# Shaping a nanobody around a target tryptophan

A tryptophan, with its broad aromatic ring, sits on a loop beside two acidic residues in our target, a bacterial DUF3806 domain-containing protein. We follow a nanobody against this site, comparing each mutant with the parent sequence, the best design so far. All structures and changes in binding here are computed, not measured.

Target sequence: MKTQVRFRSKKFPPYESEEEQLNPGIWGKRLAEYLATRLAEKGIETGEINAEDWGWFLPIKTTGPAIALCCGHQDGEDDEFLCFSEPSTPVVRKLFNKVDLTPQLSRLLGAIEQILASDPDVREVVWEEPR

Starting nanobody: QVQLQESGGGLVQAGGSLRLSCAASGYTGTPLKNGWYRQAPGKEREFVAAIYVFRGTNYADSVKGRFTISRDNAKNTVYLQMNSLKPEDTAVYYCAAKVFSGNKDDYWGQGTQVTVSS

Backbone model:
């Protein structure tokens, strides 16, 4: 399952102090906010957006196992971004069982594809297998 | 379960170079963060270098310009290239990984000794 997406857009510049909050070259708060808003419009609620030293974490509200999006500026040009799910693969181990998250991840990632594909300011959308 | 194994340590003369490797197993995907830490005898463990999932890097001031962290995702391996080594770089070097955002504990390797003779 392709759970990682790269794309280009000029809509998501860093906030003035954002790199000081995380680390130099790491931003993506505007992307996380954009996805949270657009996912809510599609009936997918999110939790609080969290700053991390590695990027931006966007939890997805679910009744089952935890799912989230990790968002950030991808190195290279300032308009390059990467978003991927946690878990990065649909089958996860929980205690003594395997849990298949294919339905939940397919719904989330499908919504993200529709959001990105419908935005004329988003370009060069490429879906990838987990890194 | 996640396991990390360091290699590449050893004895080297001052001014020399070593390349440390940290091979990972027991998980799928790229860690959110990979790091190198070191501990000299009688001292606290200190940060050396980190590489982040979005490709940012960070270095301790004492190693900037001499050490380079890198990651080979295909091999699930993180490297520390150490150049212009000094006796004060002598330590046990540990690799660490943050695999899951909700996991408060990082995963750690067993360490590899680096000894820099004057």
């Amino acid at each position: 399952m392709k759970t990682q997406v790269r794309f280009r857009s000029k809509k998501f510049p860093p906030y003035e102090s954002e790199e000081e909050q995380l680390n130099p070259g790491i931003w993506g708060k505007r992307l996380a906010e954009y996805l949270a808003t657009r996912l809510a419009e599609k009936g997918i609620e999110t939790g609080e957006i969290n700053a991390e030293d590695w990027g931006w974490f966007l939890p997805i509200k679910t009744t089952g196992p935890a799912i989230a999006l990790c968002c950030g500026h991808q190195d290279g040009e300032d308009d390059e971004f990467l978003c991927f799910s946690e878990p990065s693969t649909p089958v996860v181990r929980k205690l003594f069982n395997k849990v298949d998250l294919t339905p939940q991840l397919s719904r989330l990632l499908g919504a993200i594809e529709q959001i990105l594909a419908s935005d004329p300011d988003v370009r060069e959308v490429v879906w990838e297998e987990p890194r | 379960q996640v396991q990390l194994q360091e290699s590449g340590g050893g004895l080297v003369q001052a001014g020399g170079s070593l390349r440390l490797s940290c091979a990972a197993s027991g998980y799928t995907g790229t860690p959110l963060k990979n790091g190198w830490y070191r501990q000299a005898p009688g001292k606290e463990r200190e940060f050396v270098a980190a590489i982040y999932v979005f490709r940012g890097t960070n270095y301790a001031d004492s190693v900037k310009g001499r050490f380079t962290i890198s990651r080979d995702n295909a091999k699930n391996t993180v490297y520390l290239q150490m150049n212009s080594l000094k006796p004060e770089d002598t330590a046990v070097y540990y690799c660490a990984a943050k695999v899951f955002s909700g996991n408060k504990d990082d995963y750690w390797g067993q360490g590899t000794q680096v000894t820099v003779s004057s």

Numbering runs sequentially along each chain, not by an antibody scheme. The tryptophan is the target's W54, initially contacted by the binder's L32 in CDR1 and Y52, V53 and F54 in CDR2.

## Around the tryptophan loop

What does Y52E/F100D, in CDR2 and CDR3, do? It is predicted to weaken binding greatly, and no reliable complex emerges. The parent's Y52 lies against target N23, I26, D53 and W54, while its F100 grazes target E86. Both mutations put acids near target acids, so repulsion may compound the lost packing.

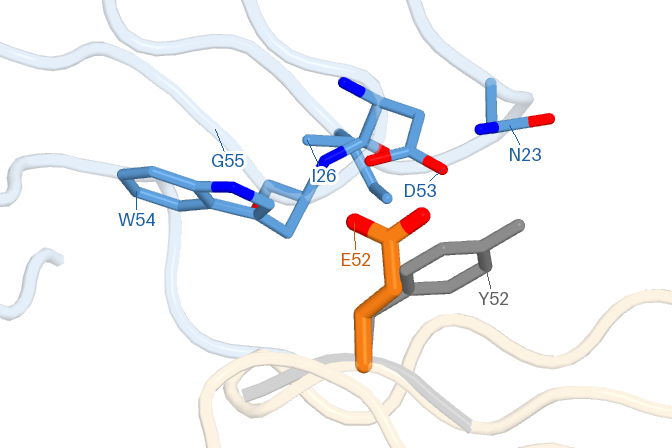
Y52E overlaid on the parent's pose near target N23, I26, D53 and W54, with the old side chain gray, the new one orange and the target blue. The close-ups each come from a single predicted structure, whose polar contacts are dashed; a bond that most other predictions lack is treated as absent in the text.

How does L32W/S101E, in CDR1 and CDR3, fare? Predicted binding is sharply reduced, with no dependable pose. Binder L32 normally nestles against target W54 and F84, and binder S101 hydrogen-bonds to target E86. Crowding at the first position or like charges at the second could be responsible.

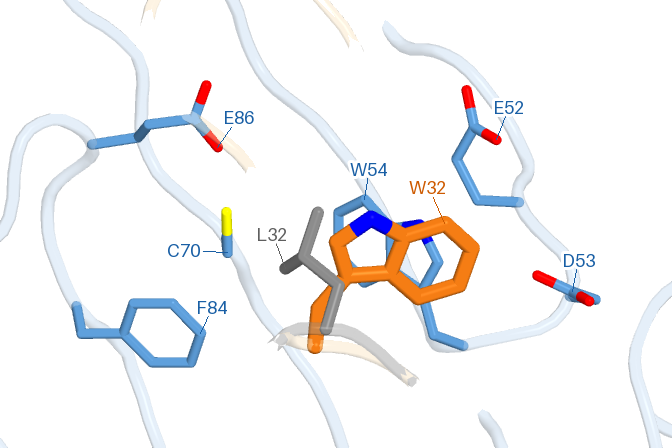
L32W overlaid on the parent's pose beside target W54, C70 and F84.

What if those positions take L32F/S101R? This mutant is also expected to be a much weaker binder, and its placement is uncertain. Arginine could complement target E86, so charge repulsion is an unlikely explanation here. One or both positions may lack room.

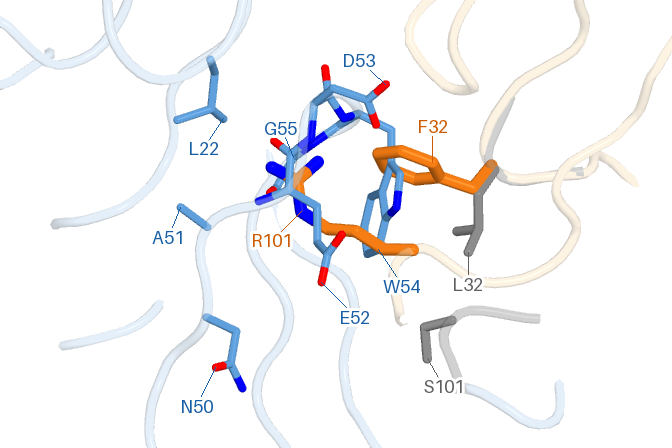
S101R and L32F overlaid on the parent's pose near target E52, D53 and W54.

What about K33H/R55N, in CDR1 and CDR2? Predicted binding falls steeply, leaving no trustworthy pose. The parent's K33 forms a salt bridge with target D53, and its R55 rests on target D75. Removing both positive charges plausibly suits this acidic surface poorly.

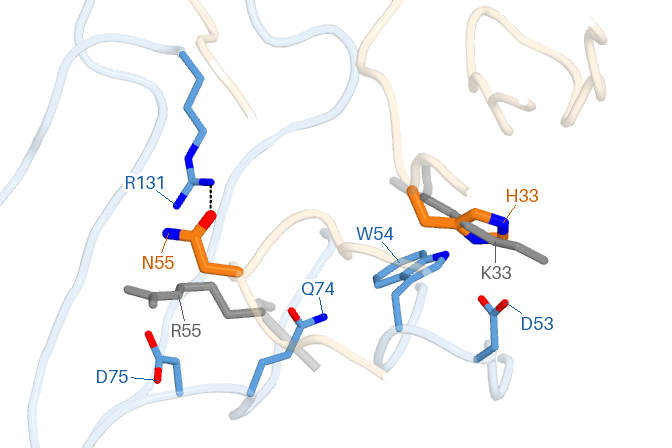
R55N and K33H with target D53, W54, Q74 and D75.

## The strand surface and its flanking loops

How does V99L/S101A in CDR3 compare? It is predicted to strengthen binding and becomes the parent sequence. Binder A101 gives up serine's side-chain hydrogen bond to target E86 but keeps the backbone one, and now packs against target W54 and E86 as well as F57. A methyl group seems well suited to these aromatics. Binder L99 only brushes target R131, though its contribution cannot be separated out.

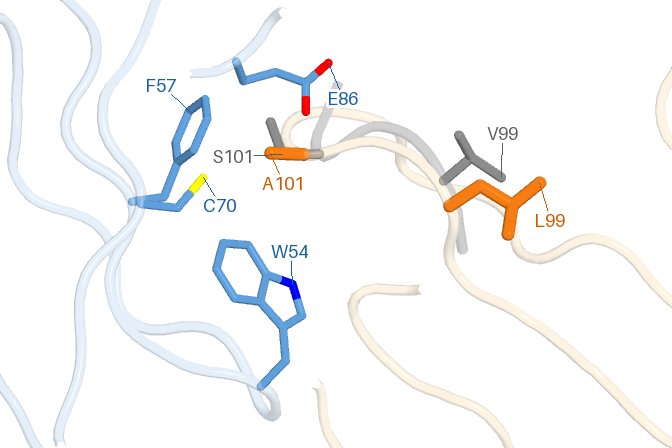
S101A and V99L with target W54, F57, C70 and E86.

What follows from P31I/R55G, in CDR1 and CDR2? Predicted binding is improved, and both mutations are carried forward. Binder I31 has no steady contact, and G55 loses arginine's packing on target Q74. Elsewhere, binder T30 trades hydrogen bonds with target R131 for one to S88 and contact with F84, while the backbone of binder G102 bonds to target E52. Removing a proline and adding a glycine may let the loops settle differently.

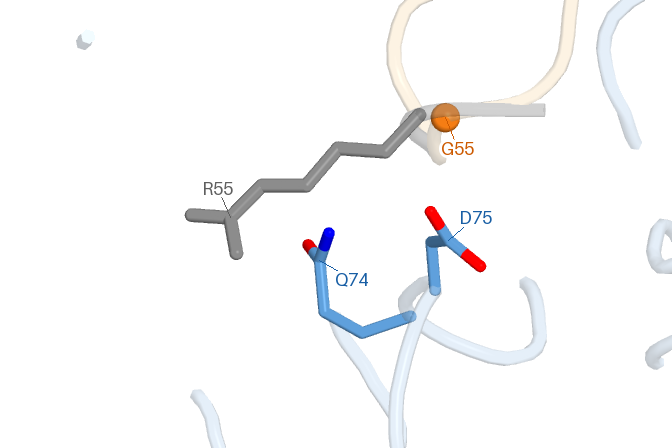
R55G beside target Q74 and D75.

And G56A/K104R, in CDR2 and CDR3? The mutant is expected to be a stronger binder and takes over as parent sequence. Where binder G56 only skimmed target D75, A56 meets the hydrophobic side chain of target I26. Binder F54 also gains target H73, although a few other contacts lapse. Position 104 makes no steady contact either way, so alanine is the likelier contributor, though unproven.

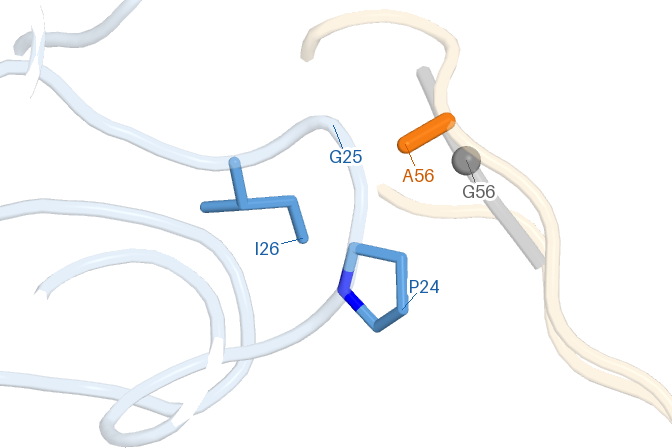
G56A beside target P24, G25 and I26.

## The aromatic centre

What happens with Y52V/A101K, in CDR2 and CDR3? Predicted binding is reduced. Binder V52 still reaches target I26 and W54 but loses tyrosine's contact with D53 and hydrogen bond to N23. Binder K101 keeps none of alanine's contacts, perhaps because a long, charged chain cannot tuck against the aromatic rings.

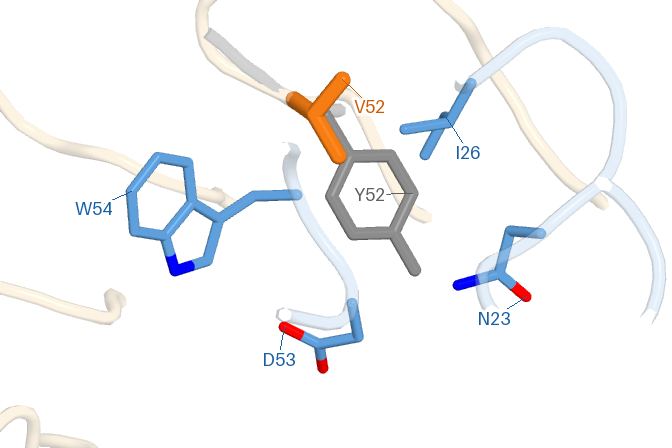
Y52V with target N23, I26, D53 and W54.

How does the design respond to F54R/K98N, in the same loops? The pair is predicted to weaken binding severely, and no convincing complex forms. The parent's F54 lies among target W54, C71, G72, H73, L82 and F84, a largely nonpolar setting that probably disfavors arginine. Shortening binder K98, which leans on target W54, may add to the cost.

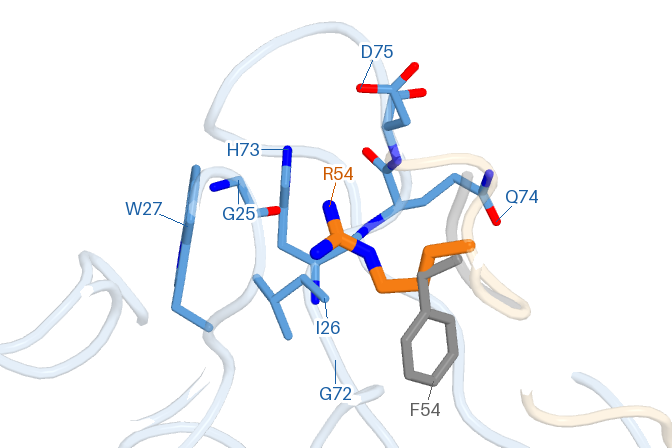
F54R overlaid on the parent's pose near target I26, G72, H73 and D75.

What does L32I/K98N, in CDR1 and CDR3, bring? This is expected to be a weaker binder. Binder I32 retains target W54 but loses F84, and binder N98 no longer reaches the tryptophan. CDR3's backbone hydrogen bonds to target E86 and E52 also vanish. Leucine's shape, lysine's length or both appear to matter.

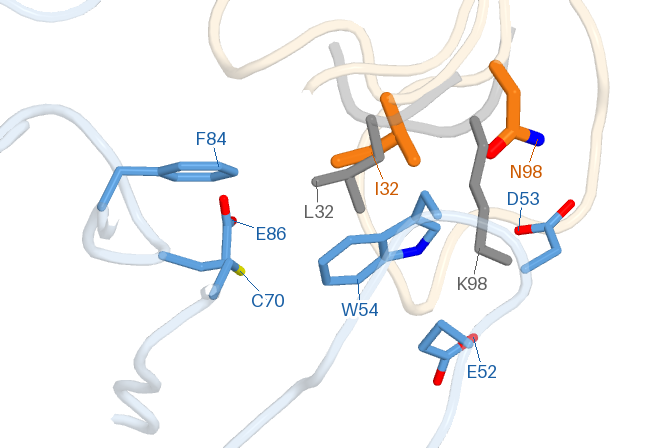
L32I and K98N with target E52, W54, F84 and E86.

## The rim and the CDR3 contacts

What is the effect of T30K/L99I, in CDR1 and CDR3? Predicted binding is greatly reduced. Binder K30 stays against target F84 but swaps a backbone hydrogen bond to S88 for a bond to target Q4. Binder I99 loses only a glancing contact with target E86. These modest changes do not explain so large a drop.

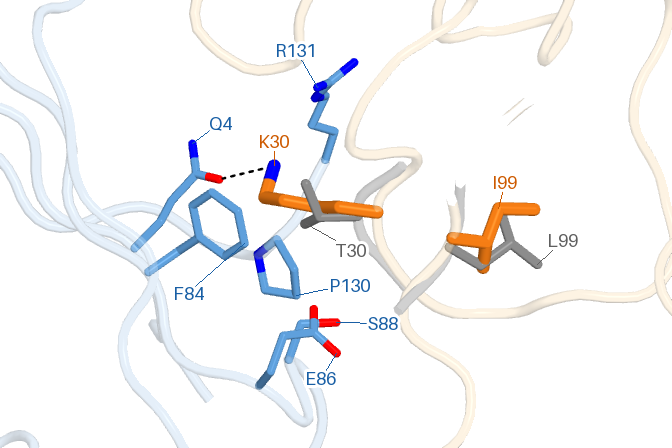
T30K and L99I with target Q4, F84, E86 and S88.

Where does K98R/A101M in CDR3 lead? It is predicted to weaken binding markedly, and the pose moves. Binder R98 leaves target W54 for a salt bridge with E52, while binder M101 loses alanine's hold on target W54, F57 and E86. New contacts from binder F100 and R104 do not compensate. Methionine may be too large for alanine's niche.

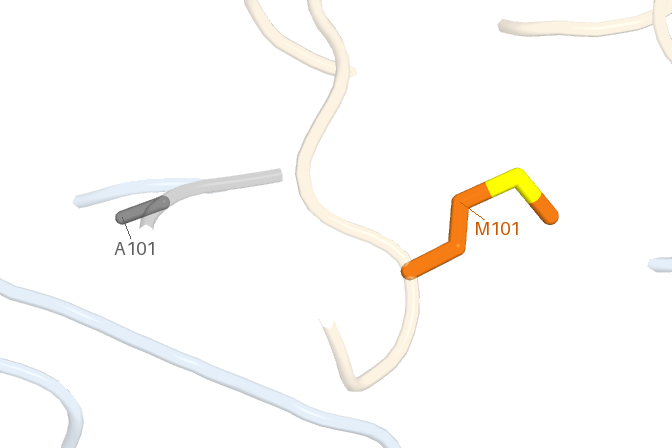
A101M, with the parent overlaid on the new pose and no target residue near enough to draw.

What about T28P/N58D, in CDR1 and CDR2? The mutant is expected to be a far weaker binder and cannot be placed reliably. The parent's T28 and N58 only graze target T89 and N23, respectively, so contacts explain little. Proline may distort its loop, or the added acid may be unwelcome.

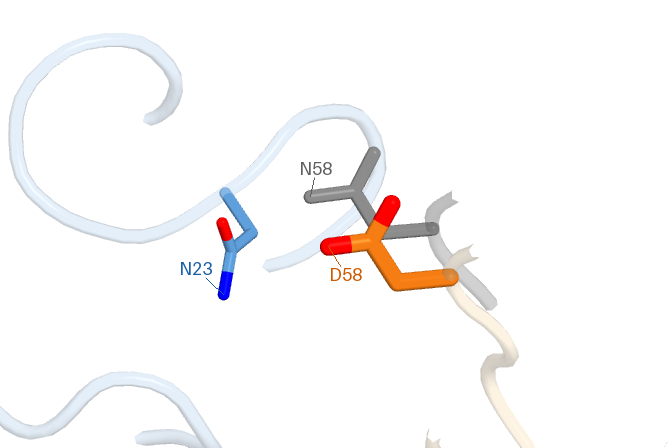
N58D beside target N23.

How does G55N/G102I, in CDR2 and CDR3, turn out? Predicted binding is much reduced, despite new contacts. Binder N55 hydrogen-bonds to target D75, and binder I102 lies against target F57, A66 and E86. However, the bond from binder G102 to target E52 goes, as does binder V53's contact with target W54. The glycines may allow backbone shapes that other residues resist.

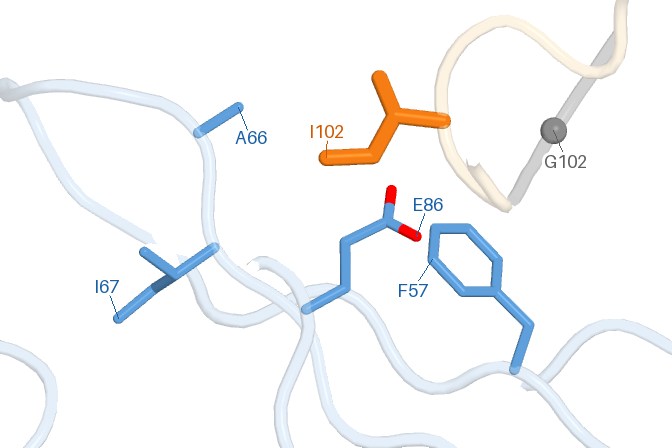
G102I near target F57, A66 and E86, with the parent overlaid on the new pose.

What do two valines in CDR2, G55V/N58V, do? They are predicted to weaken binding drastically, with no credible pose. The replaced residues touch target D75 and N23 only lightly, so lost packing is a poor explanation. A branched residue in place of glycine could strain the turn after binder F54.

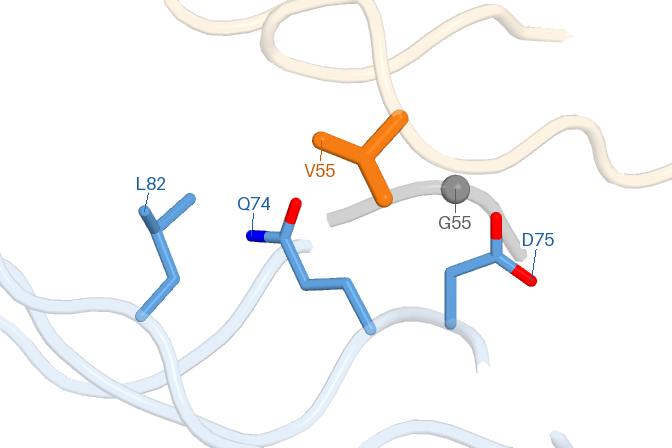
G55V near target Q74, D75 and L82.

And K98N/G102Y in CDR3? Predicted binding is reduced. Binder Y102 spreads over target F57, A66, I67 and A68 and hydrogen-bonds to the I67 backbone, but glycine's bond to target E52 is lost and binder N98 scarcely reaches target W54. The added surface apparently does not repay those losses.

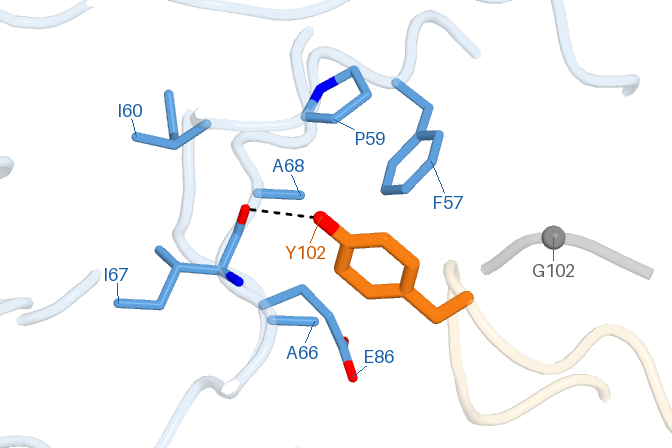
G102Y near target F57, A66, I67 and A68, with the parent overlaid on the new pose.

## The whole interface

The best design overall carries P31I/R55G/G56A/V99L/S101A/K104R. Its interface is modelled with confidence, and it is expected to be a much stronger binder than the starting nanobody.

Final sequence: QVQLQESGGGLVQAGGSLRLSCAASGYTGTILKNGWYRQAPGKEREFVAAIYVFGATNYADSVKGRFTISRDNAKNTVYLQMNSLKPEDTAVYYCAAKLFAGNRDDYWGQGTQVTVSS

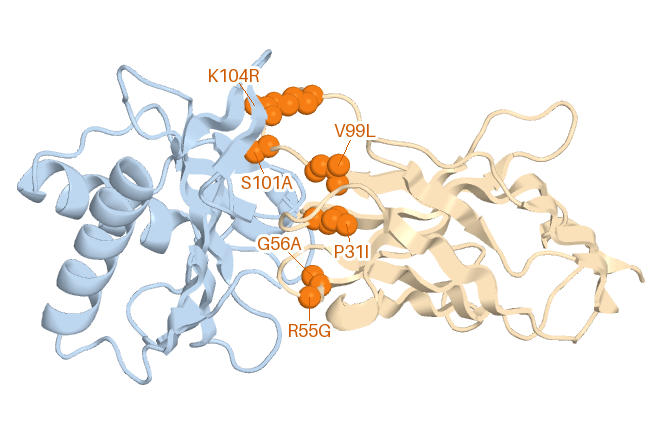
The final complex, with the target pale blue, the binder pale orange and side chains that differ from the start as orange spheres.

What does this target want? Because mutations come in pairs, preferences at single positions remain inferences. The predictions favor a hydrophobic cluster around target W54 and F84, built from the binder's L32, V53 and aromatic Y52 and F54. The binder's long K98 also rests on the tryptophan, and its K33 pairs with target D53.

Around that core, they favor small binder residues: alanine at 56 and 101 for close packing, and glycine at 55 and 102. Backbone hydrogen bonds from binder T30, A101 and G102 to target S88, E86 and E52 appear worth preserving. The predictions disfavor added acids, charges in place of the central aromatics, and extra bulk at binder positions 32, 55, 101 and 102, even when that bulk brings new contacts.